The target is an HTH marR-type domain-containing protein.

Target sequence: MNTHEIFHTINQLSRYLTNRINEELKPLGIYSSQWTVIYVLKTKGSLTQKEICQYLAIEAPPMTRTIQRLLTQGYVKQIQGKDKREKYIQLTEVALEKYPTWEAATLQVNDSLLSAIPSHSHEELSQQLKGWYKQLS

Starting nanobody, numbered sequentially along the chain: EVQLVESGGGLVQPGGSLTLSCAASGFTFSDYVMAWYRQAPGKKRELVAFITIGGRTYYMDSVKGRFTISRDNAKNSVYLQMNSLRAEDTAVYYCAADEEGSPDISWGQGTLVTVSS

Predicted starting complex, target first:
């Protein structure tokens, strides 16, 4: 097996998924990068920017830009933590109300893309990818 | 002023059908994502279905195959055709309008659907 092909294919799939998610979210007024942050905040609760970066494996400068856009749109707010220098990012009430529309759109893309793989293979693929990422991080 | 007026709710037996309508005014209807939400007694309001400005439709799993959302931009109206109704579909149904990039959602006052034998 050619290991260059594995990683080339991973990069192609990542770009393809990102583009498809952006197209589906466009009429809903957010980008894939924003959805990724929204998803993490919904599932993990309020987090600092550092914690979001660590979880998503994204560098601070692009994360700052994404969070600033979410702040401007009114989808997140900053809450001061116990330490005055720690700011937590939290979804707003309106973001929570809209979340099902964003999730439905992204799930529809996920289902469409996964339809190319037999459904009995989806859980095994998921476990293999999660296990692999856990070993590397 | 944004106004959304739902109609078509009522009492129906399990397995029956209803069509909900929402008449919109006070905004450029074709620029808005339109949605139906519902709130069952004692539960949080939840999304049922929505339709984008381009006409693409989305459904929650609990209603897929039974409900159909549609819009008529000429009549400033959005519809929800509900078939094969079940007791769990009993709720107040709300029409909602969502402008792209806006942090606000506009809500109707709701129409009650009761599914009972």
């Amino acid at each position: 097996m050619n290991t260059h092909e594995i990683f080339h294919t991973i990069n192609q799939l990542s770009r393809y998924l990102t583009n498809r998610i952006n197209e589906e979210l466009k009429p809903l007024g957010i980008y894939s990068s924003q959805w990724t942050v929204i998803y993490v905040l919904k599932t993990k609760g309020s987090l600092t920017q550092k914690e979001i970066c660590q979880y998503l494996a994204i560098e601070a400068p692009p994360m700052t830009r994404t969070i600033q856009r979410l702040l401007t749109q009114g989808y997140v707010k900053q809450i001061q933590g116990k330490d005055k220098r720690e700011k937590y990012i939290q979804l707003t009430e309106v973001a929570l109300e809209k979340y099902p529309t964003w999730e439905a759109a992204t799930l529809q893309v996920n289902d469409s893309l996964l339809s190319a793989i037999p459904s009995h293979s989806h859980e095994e693929l998921s476990q293999q990818l999660k296990g692999w990422y856990k070993q590397l991080s | 002023e944004v106004q959304l007026v739902e109609s078509g709710g009522g009492l129906v037996q399990p397995g029956g059908s209803l069509t909900l309508s929402c008449a919109a005014s006070g905004f450029t209807f074709s620029d808005y994502v339109m949605a139906w939400y519902r709130q069952a007694p004692g539960k949080k309001r939840e999304l049922v279905a929505f339709i984008t400005i381009g006409g693409r439709t989305y459904y929650m799993d609990s209603v897929k195959g039974r409900f159909t959302i549609s819009r008529d931009n000429a009549k400033n109206s959005v519809y929800l055709q509900m078939n094969s109704l079940r007791a769990e579909d009993t709720a107040v149904y709300y029409c909602a309008a969502d402008e792209e990039g806006s942090p606000d959602i506009s809500w109707g006052q709701g129409t009650l659907v009761t599914v009972s034998s």

All structures and shifts in binding described here are computed, not measured.

## Step 1: F50R

After F50R, the binder is predicted to show a large loss in affinity relative to the start. Phe50, in CDR2, rests against target Leu28, Thr101 and Ala104, whereas the arginine variant cannot be placed reliably. This largely nonpolar patch probably offers a charge little compensation.

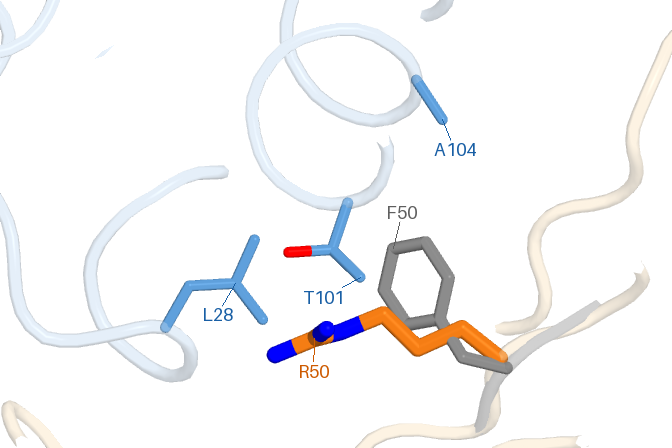
F50R overlaid on the earlier pose, with the old side chain gray, the new one orange, and target Leu28, Thr101 and Ala104 blue. Throughout, dashed lines are the polar contacts of just the one model drawn; the text counts only contacts that most of the models share.

## Step 2: R56F, Y58E, P103A

Together, R56F, Y58E and P103A are expected to be highly detrimental to binding. In CDR2, Arg56 forms a salt bridge and Tyr58 a hydrogen bond with target Glu24; Pro103, in CDR3, only grazes the surface. The variant has no dependable pose. Removing a positive charge and adding a negative one near Glu24 may be costly, but no change is isolated.

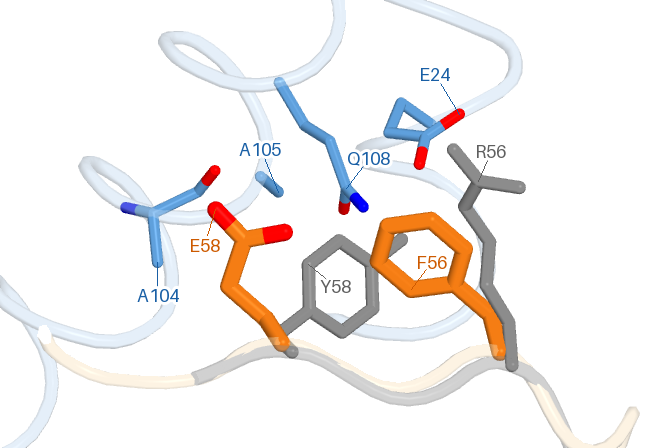
Y58E and R56F overlaid on the earlier pose, near target Glu24 and Gln108.

## Step 3: Y58Q

Under Y58Q, modelled binding is far worse. Besides bonding to target Glu24, Tyr58 lies against Ala104, Ala105 and Gln108 on a target helix. Glutamine can form hydrogen bonds but lacks the broad ring, which may explain why no convincing complex emerges.

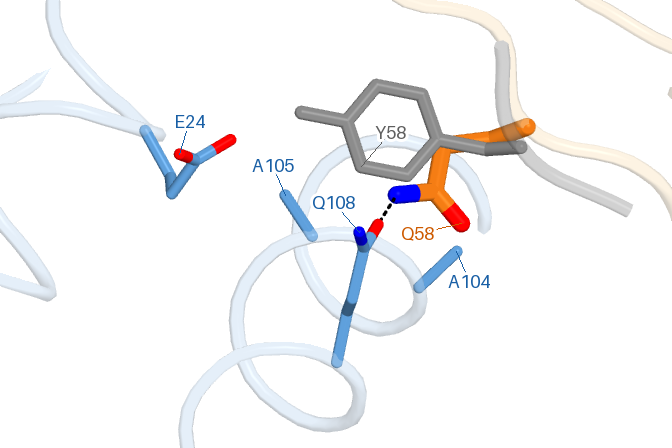
Y58Q beside target Glu24, Ala104, Ala105 and Gln108.

## Step 4: E100A

The E100A variant is predicted to bind far more strongly than the start, and becomes the running best. In CDR3, Glu100 merely brushes target Lys26, Pro27 and Gly29, while alanine settles against target Leu28. A methyl group plausibly suits this spot better than a carboxylate, which is costly to strip of water.

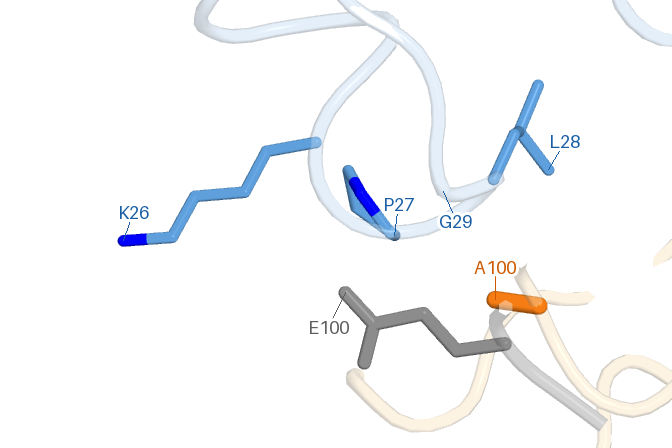
E100A beside target Lys26, Pro27, Leu28 and Gly29.

## Step 5: V33Y, Y58T, A100L

In the model, V33Y, Y58T and A100L render the binder far less sticky toward the target. Val33, in CDR1, and Ala100 both touch target Leu28. Larger residues might crowd it, while threonine lacks the reach of Tyr58, but without a reliable pose the cause stays open.

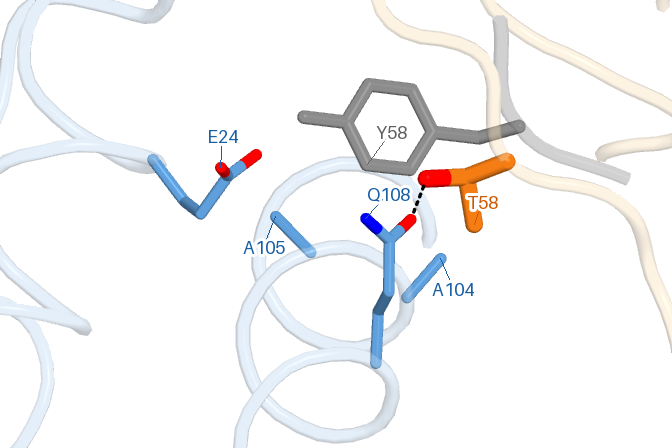
Y58T beside target Glu24, Ala105 and Gln108.

## Step 6: R56K, P103K, D104G

After R56K, P103K and D104G, the binder shows a computed gain in affinity, and all three are carried forward. Lys56 preserves the salt bridge to target Glu24, and Lys103 leans on target Gln73, which proline only skimmed. Gly104 stays as peripheral as the aspartate. Binder Ser102 adds a hydrogen bond to target Lys98, while Ile105 loses its packing against target Val94. No single change can take the credit.

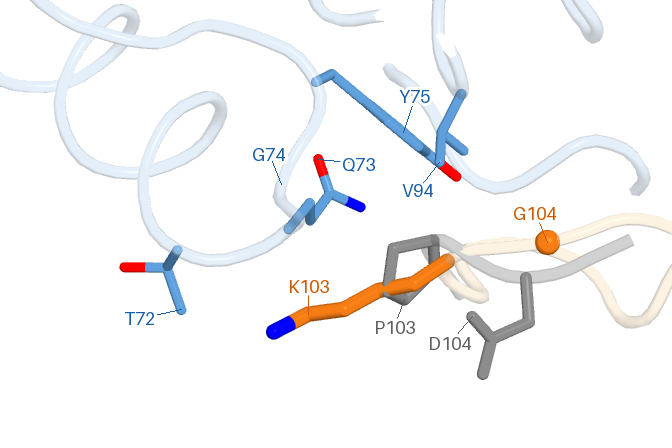
P103K and D104G near target Gln73, Tyr75 and Val94.

## Step 7: G101D

G101D is expected to be detrimental to binding relative to the running best. The Gly101 backbone hydrogen-bonds to target Tyr75, but aspartate holds no lasting contact. Its CDR3 neighbours suffer too: Ser102 loses bonds to target Tyr75 and Lys98, and Lys103 leaves target Gln73. Glycine may permit a loop shape that aspartate disfavors.

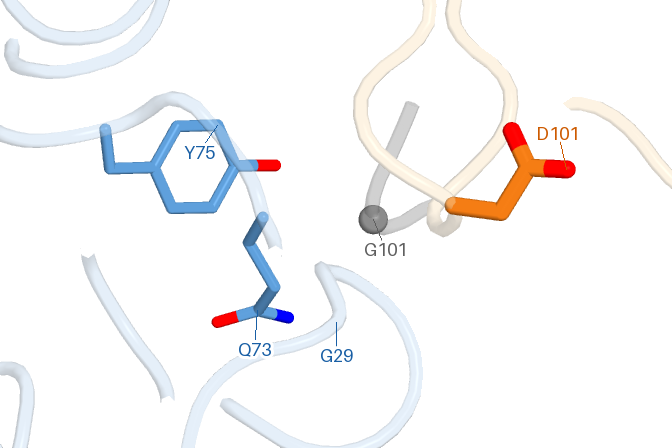
G101D near target Gly29, Gln73 and Tyr75.

## Step 8: Y58I, D98Y, I105Y

Under Y58I, D98Y and I105Y, predicted binding is far worse. The changes remove the Tyr58 hydroxyl that bonds to target Glu24 and the Asp98 charge that pairs with target Lys98. They also add bulk where Ile105, in CDR3, meets target Glu97 and Lys98. The variant's placement is uncertain, and any of these could contribute.

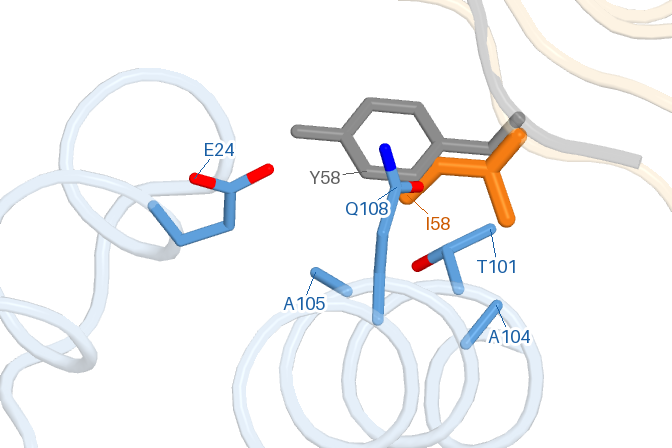
Y58I overlaid on the earlier pose, near target Glu24, Ala105 and Gln108.

## Step 9: Y58Q

Made from the current running best, the Y58Q variant is modelled to bind far less strongly. Glutamine still touches target Gln108 but gives up Glu24 and Ala105. Binder Phe50 also loses target Ala104, and CDR3 contacts with target Tyr75 and Gln73 lapse, suggesting that the tyrosine helps seat the whole binder.

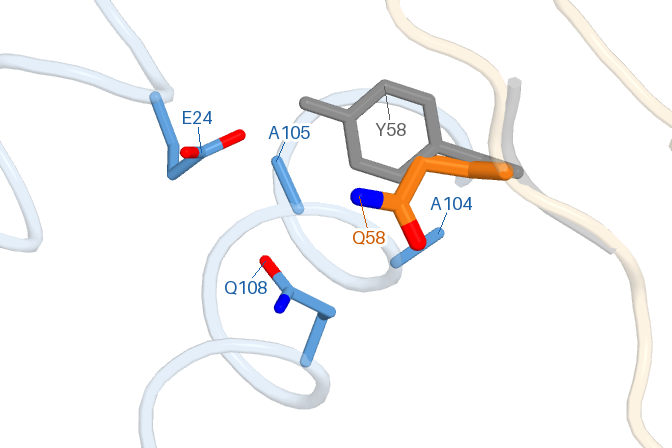
Y58Q with target Glu24, Ala104, Ala105 and Gln108.

## Step 10: F50H, Y58W, D98N

F50H, Y58W and D98N are predicted to make the binder much less sticky. His50 scarcely reaches target Thr101, abandoning the patch that phenylalanine covered. Trp58 lies against target Ala104 and Gln108 without bonding to Glu24, and Asn98 trades the salt bridge to target Lys98 for a hydrogen bond. New CDR3 backbone bonds to that lysine appear as Ser102 loses its own, apparently without repaying the combined losses.

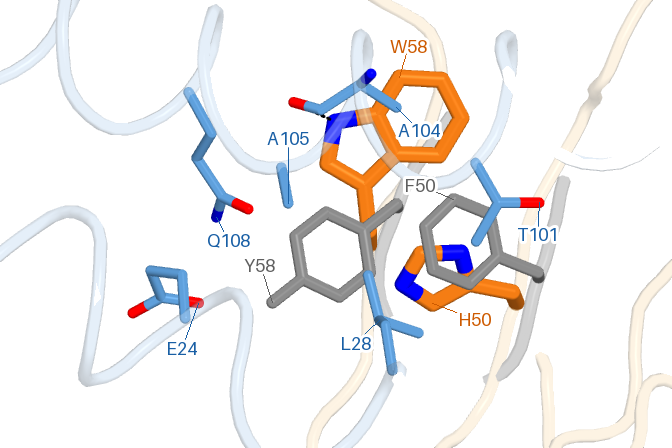
Y58W and F50H near target Glu24, Leu28, Thr101 and Gln108.

## Step 11: Y58S

After Y58S, the binder shows a large computed loss in affinity. Serine hydrogen-bonds to target Gln108 but supplies neither the ring's packing nor the bond to target Glu24. The same outlying contacts lapse as in step 9, and binder Asp61 approaches the like-charged target Asp111. A hydroxyl alone seems insufficient.

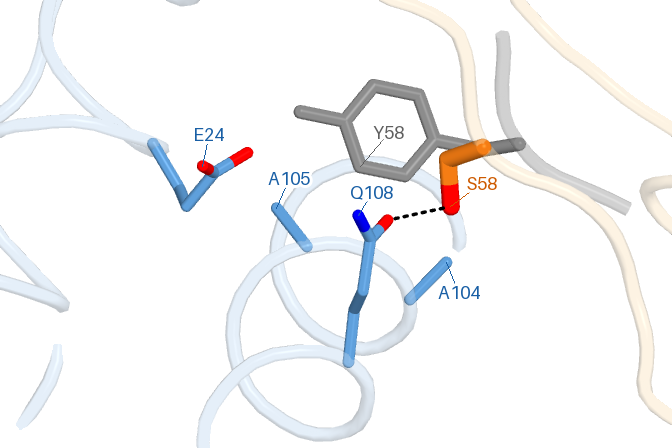
Y58S beside target Glu24, Ala105 and Gln108.

## Step 12: I53Q

I53Q is expected to be beneficial for binding, and joins the running best. Ile53, in CDR2, makes no steady contact, whereas glutamine rests against target Pro27 and hydrogen-bonds to its backbone. The amide probably supplies a donor for an accessible carbonyl, which isoleucine cannot do.

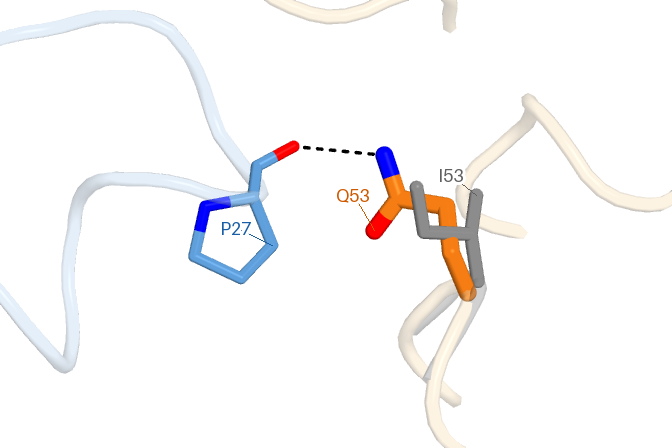
I53Q beside target Pro27.

## Step 13: S102L

Under S102L, modelled binding is essentially unaffected, and serine stays. Leucine keeps the backbone bonds to target Tyr75 and Lys98 but loses the side-chain bond to the latter, so the backbone may matter more here. Binder Arg45 and Lys103 also release target Glu97 and Gln73, respectively, at little apparent cost.

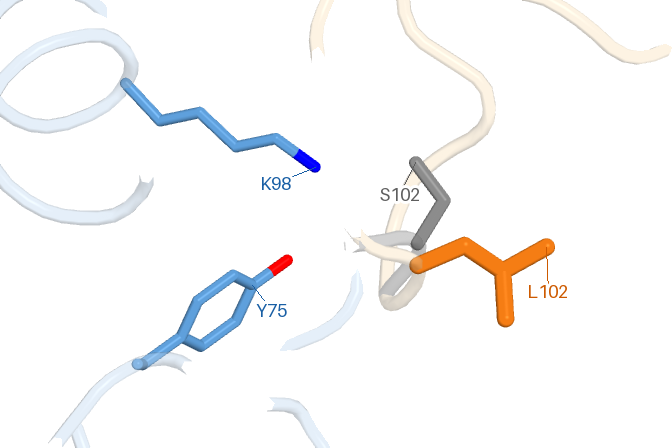
S102L beside target Tyr75 and Lys98.

## Step 14: K56R, E99D, A100E

The variant carrying K56R, E99D and A100E is predicted to bind less strongly than the running best. Arg56 retains the salt bridge to target Glu24 but nears the positive target Arg20. Asp99 gains a backbone bond to target Lys98 as CDR3 bonding rearranges, and Glu100 forfeits alanine's contact with target Leu28. That loss mirrors step 4, although it is not isolated here.

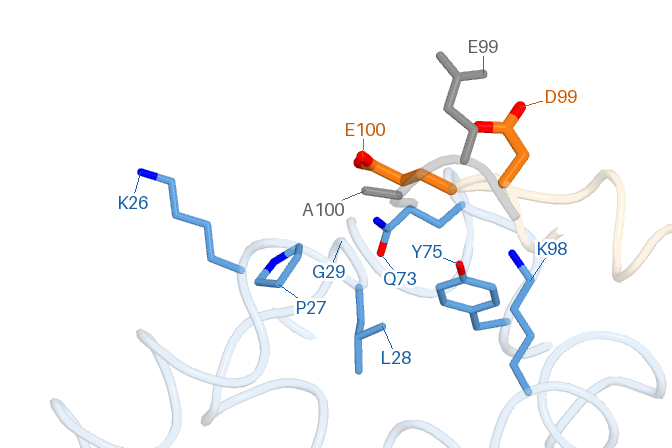
A100E and E99D near target Leu28, Gly29, Tyr75 and Lys98.

## Step 15: I105V

In the model, I105V leaves the binder about as sticky as before, and is not kept. Valine packs against target Glu97 and Lys98 as isoleucine does, so the extra carbon seems dispensable. Glu97 loses its salt bridge to binder Arg45 but gains a hydrogen bond from binder Trp107.

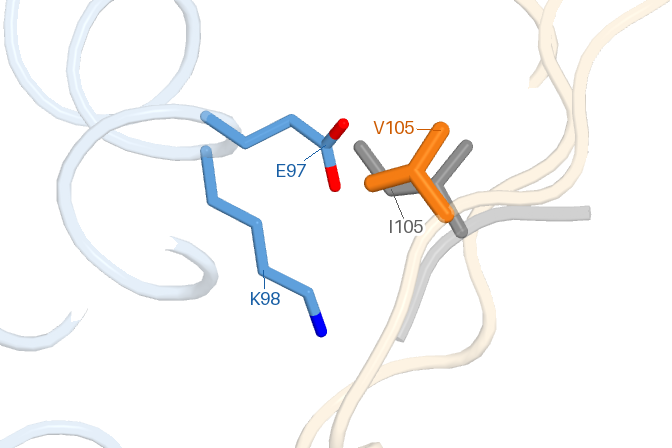
I105V beside target Glu97 and Lys98.

## Step 16: T52S, Y58V, S102M

After T52S, Y58V and S102M, the binder shows a predicted loss in affinity. Ser52 maintains threonine's contact with target Pro27. Val58 touches target Ala104 and Gln108 but misses Glu24 and Ala105, while Met102 loses serine's bonds to target Tyr75 and Lys98. The latter two changes are plausible causes, though their effects cannot be separated.

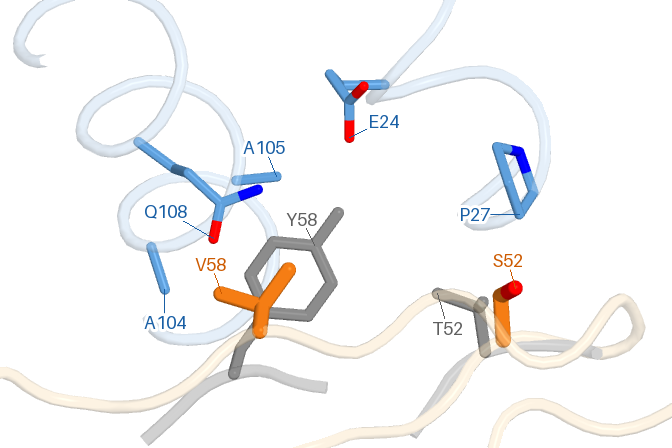
Y58V and T52S near target Glu24, Pro27, Ala104 and Gln108.

## What the target favors

The best design carries I53Q, R56K, E100A, P103K and D104G. It is predicted to bind far more strongly than the start, through a confidently modelled interface.

Final sequence: EVQLVESGGGLVQPGGSLTLSCAASGFTFSDYVMAWYRQAPGKKRELVAFITQGGKTYYMDSVKGRFTISRDNAKNSVYLQMNSLRAEDTAVYYCAADEAGSKGISWGQGTLVTVSS

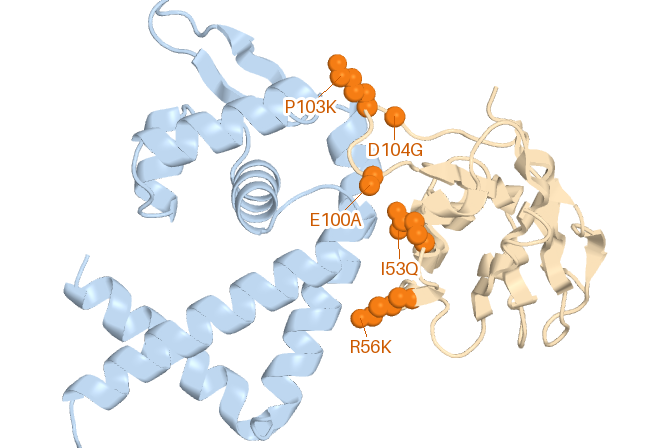
The final complex, with the target pale blue, the binder pale orange and the changed side chains as orange spheres.

The predictions favor two aromatic anchors in CDR2: Phe50 over target Leu28, Thr101 and Ala104, and Tyr58, whose ring covers the helix while its hydroxyl reaches target Glu24. Around them, they favor glutamine at binder position 53 for target Pro27, and retain a positive residue at 56 for target Glu24 and aspartate at 98 for target Lys98.

In CDR3, they favor a small nonpolar alanine at 100 against target Leu28, glycine at 101, and preserved backbone bonds at 102, where serine or leucine serves. Position 105 accepts isoleucine or valine. They argue against arginine at 50, acidic residues at 100 or 101, and replacing Tyr58: every variant tried without it is predicted to bind more weakly.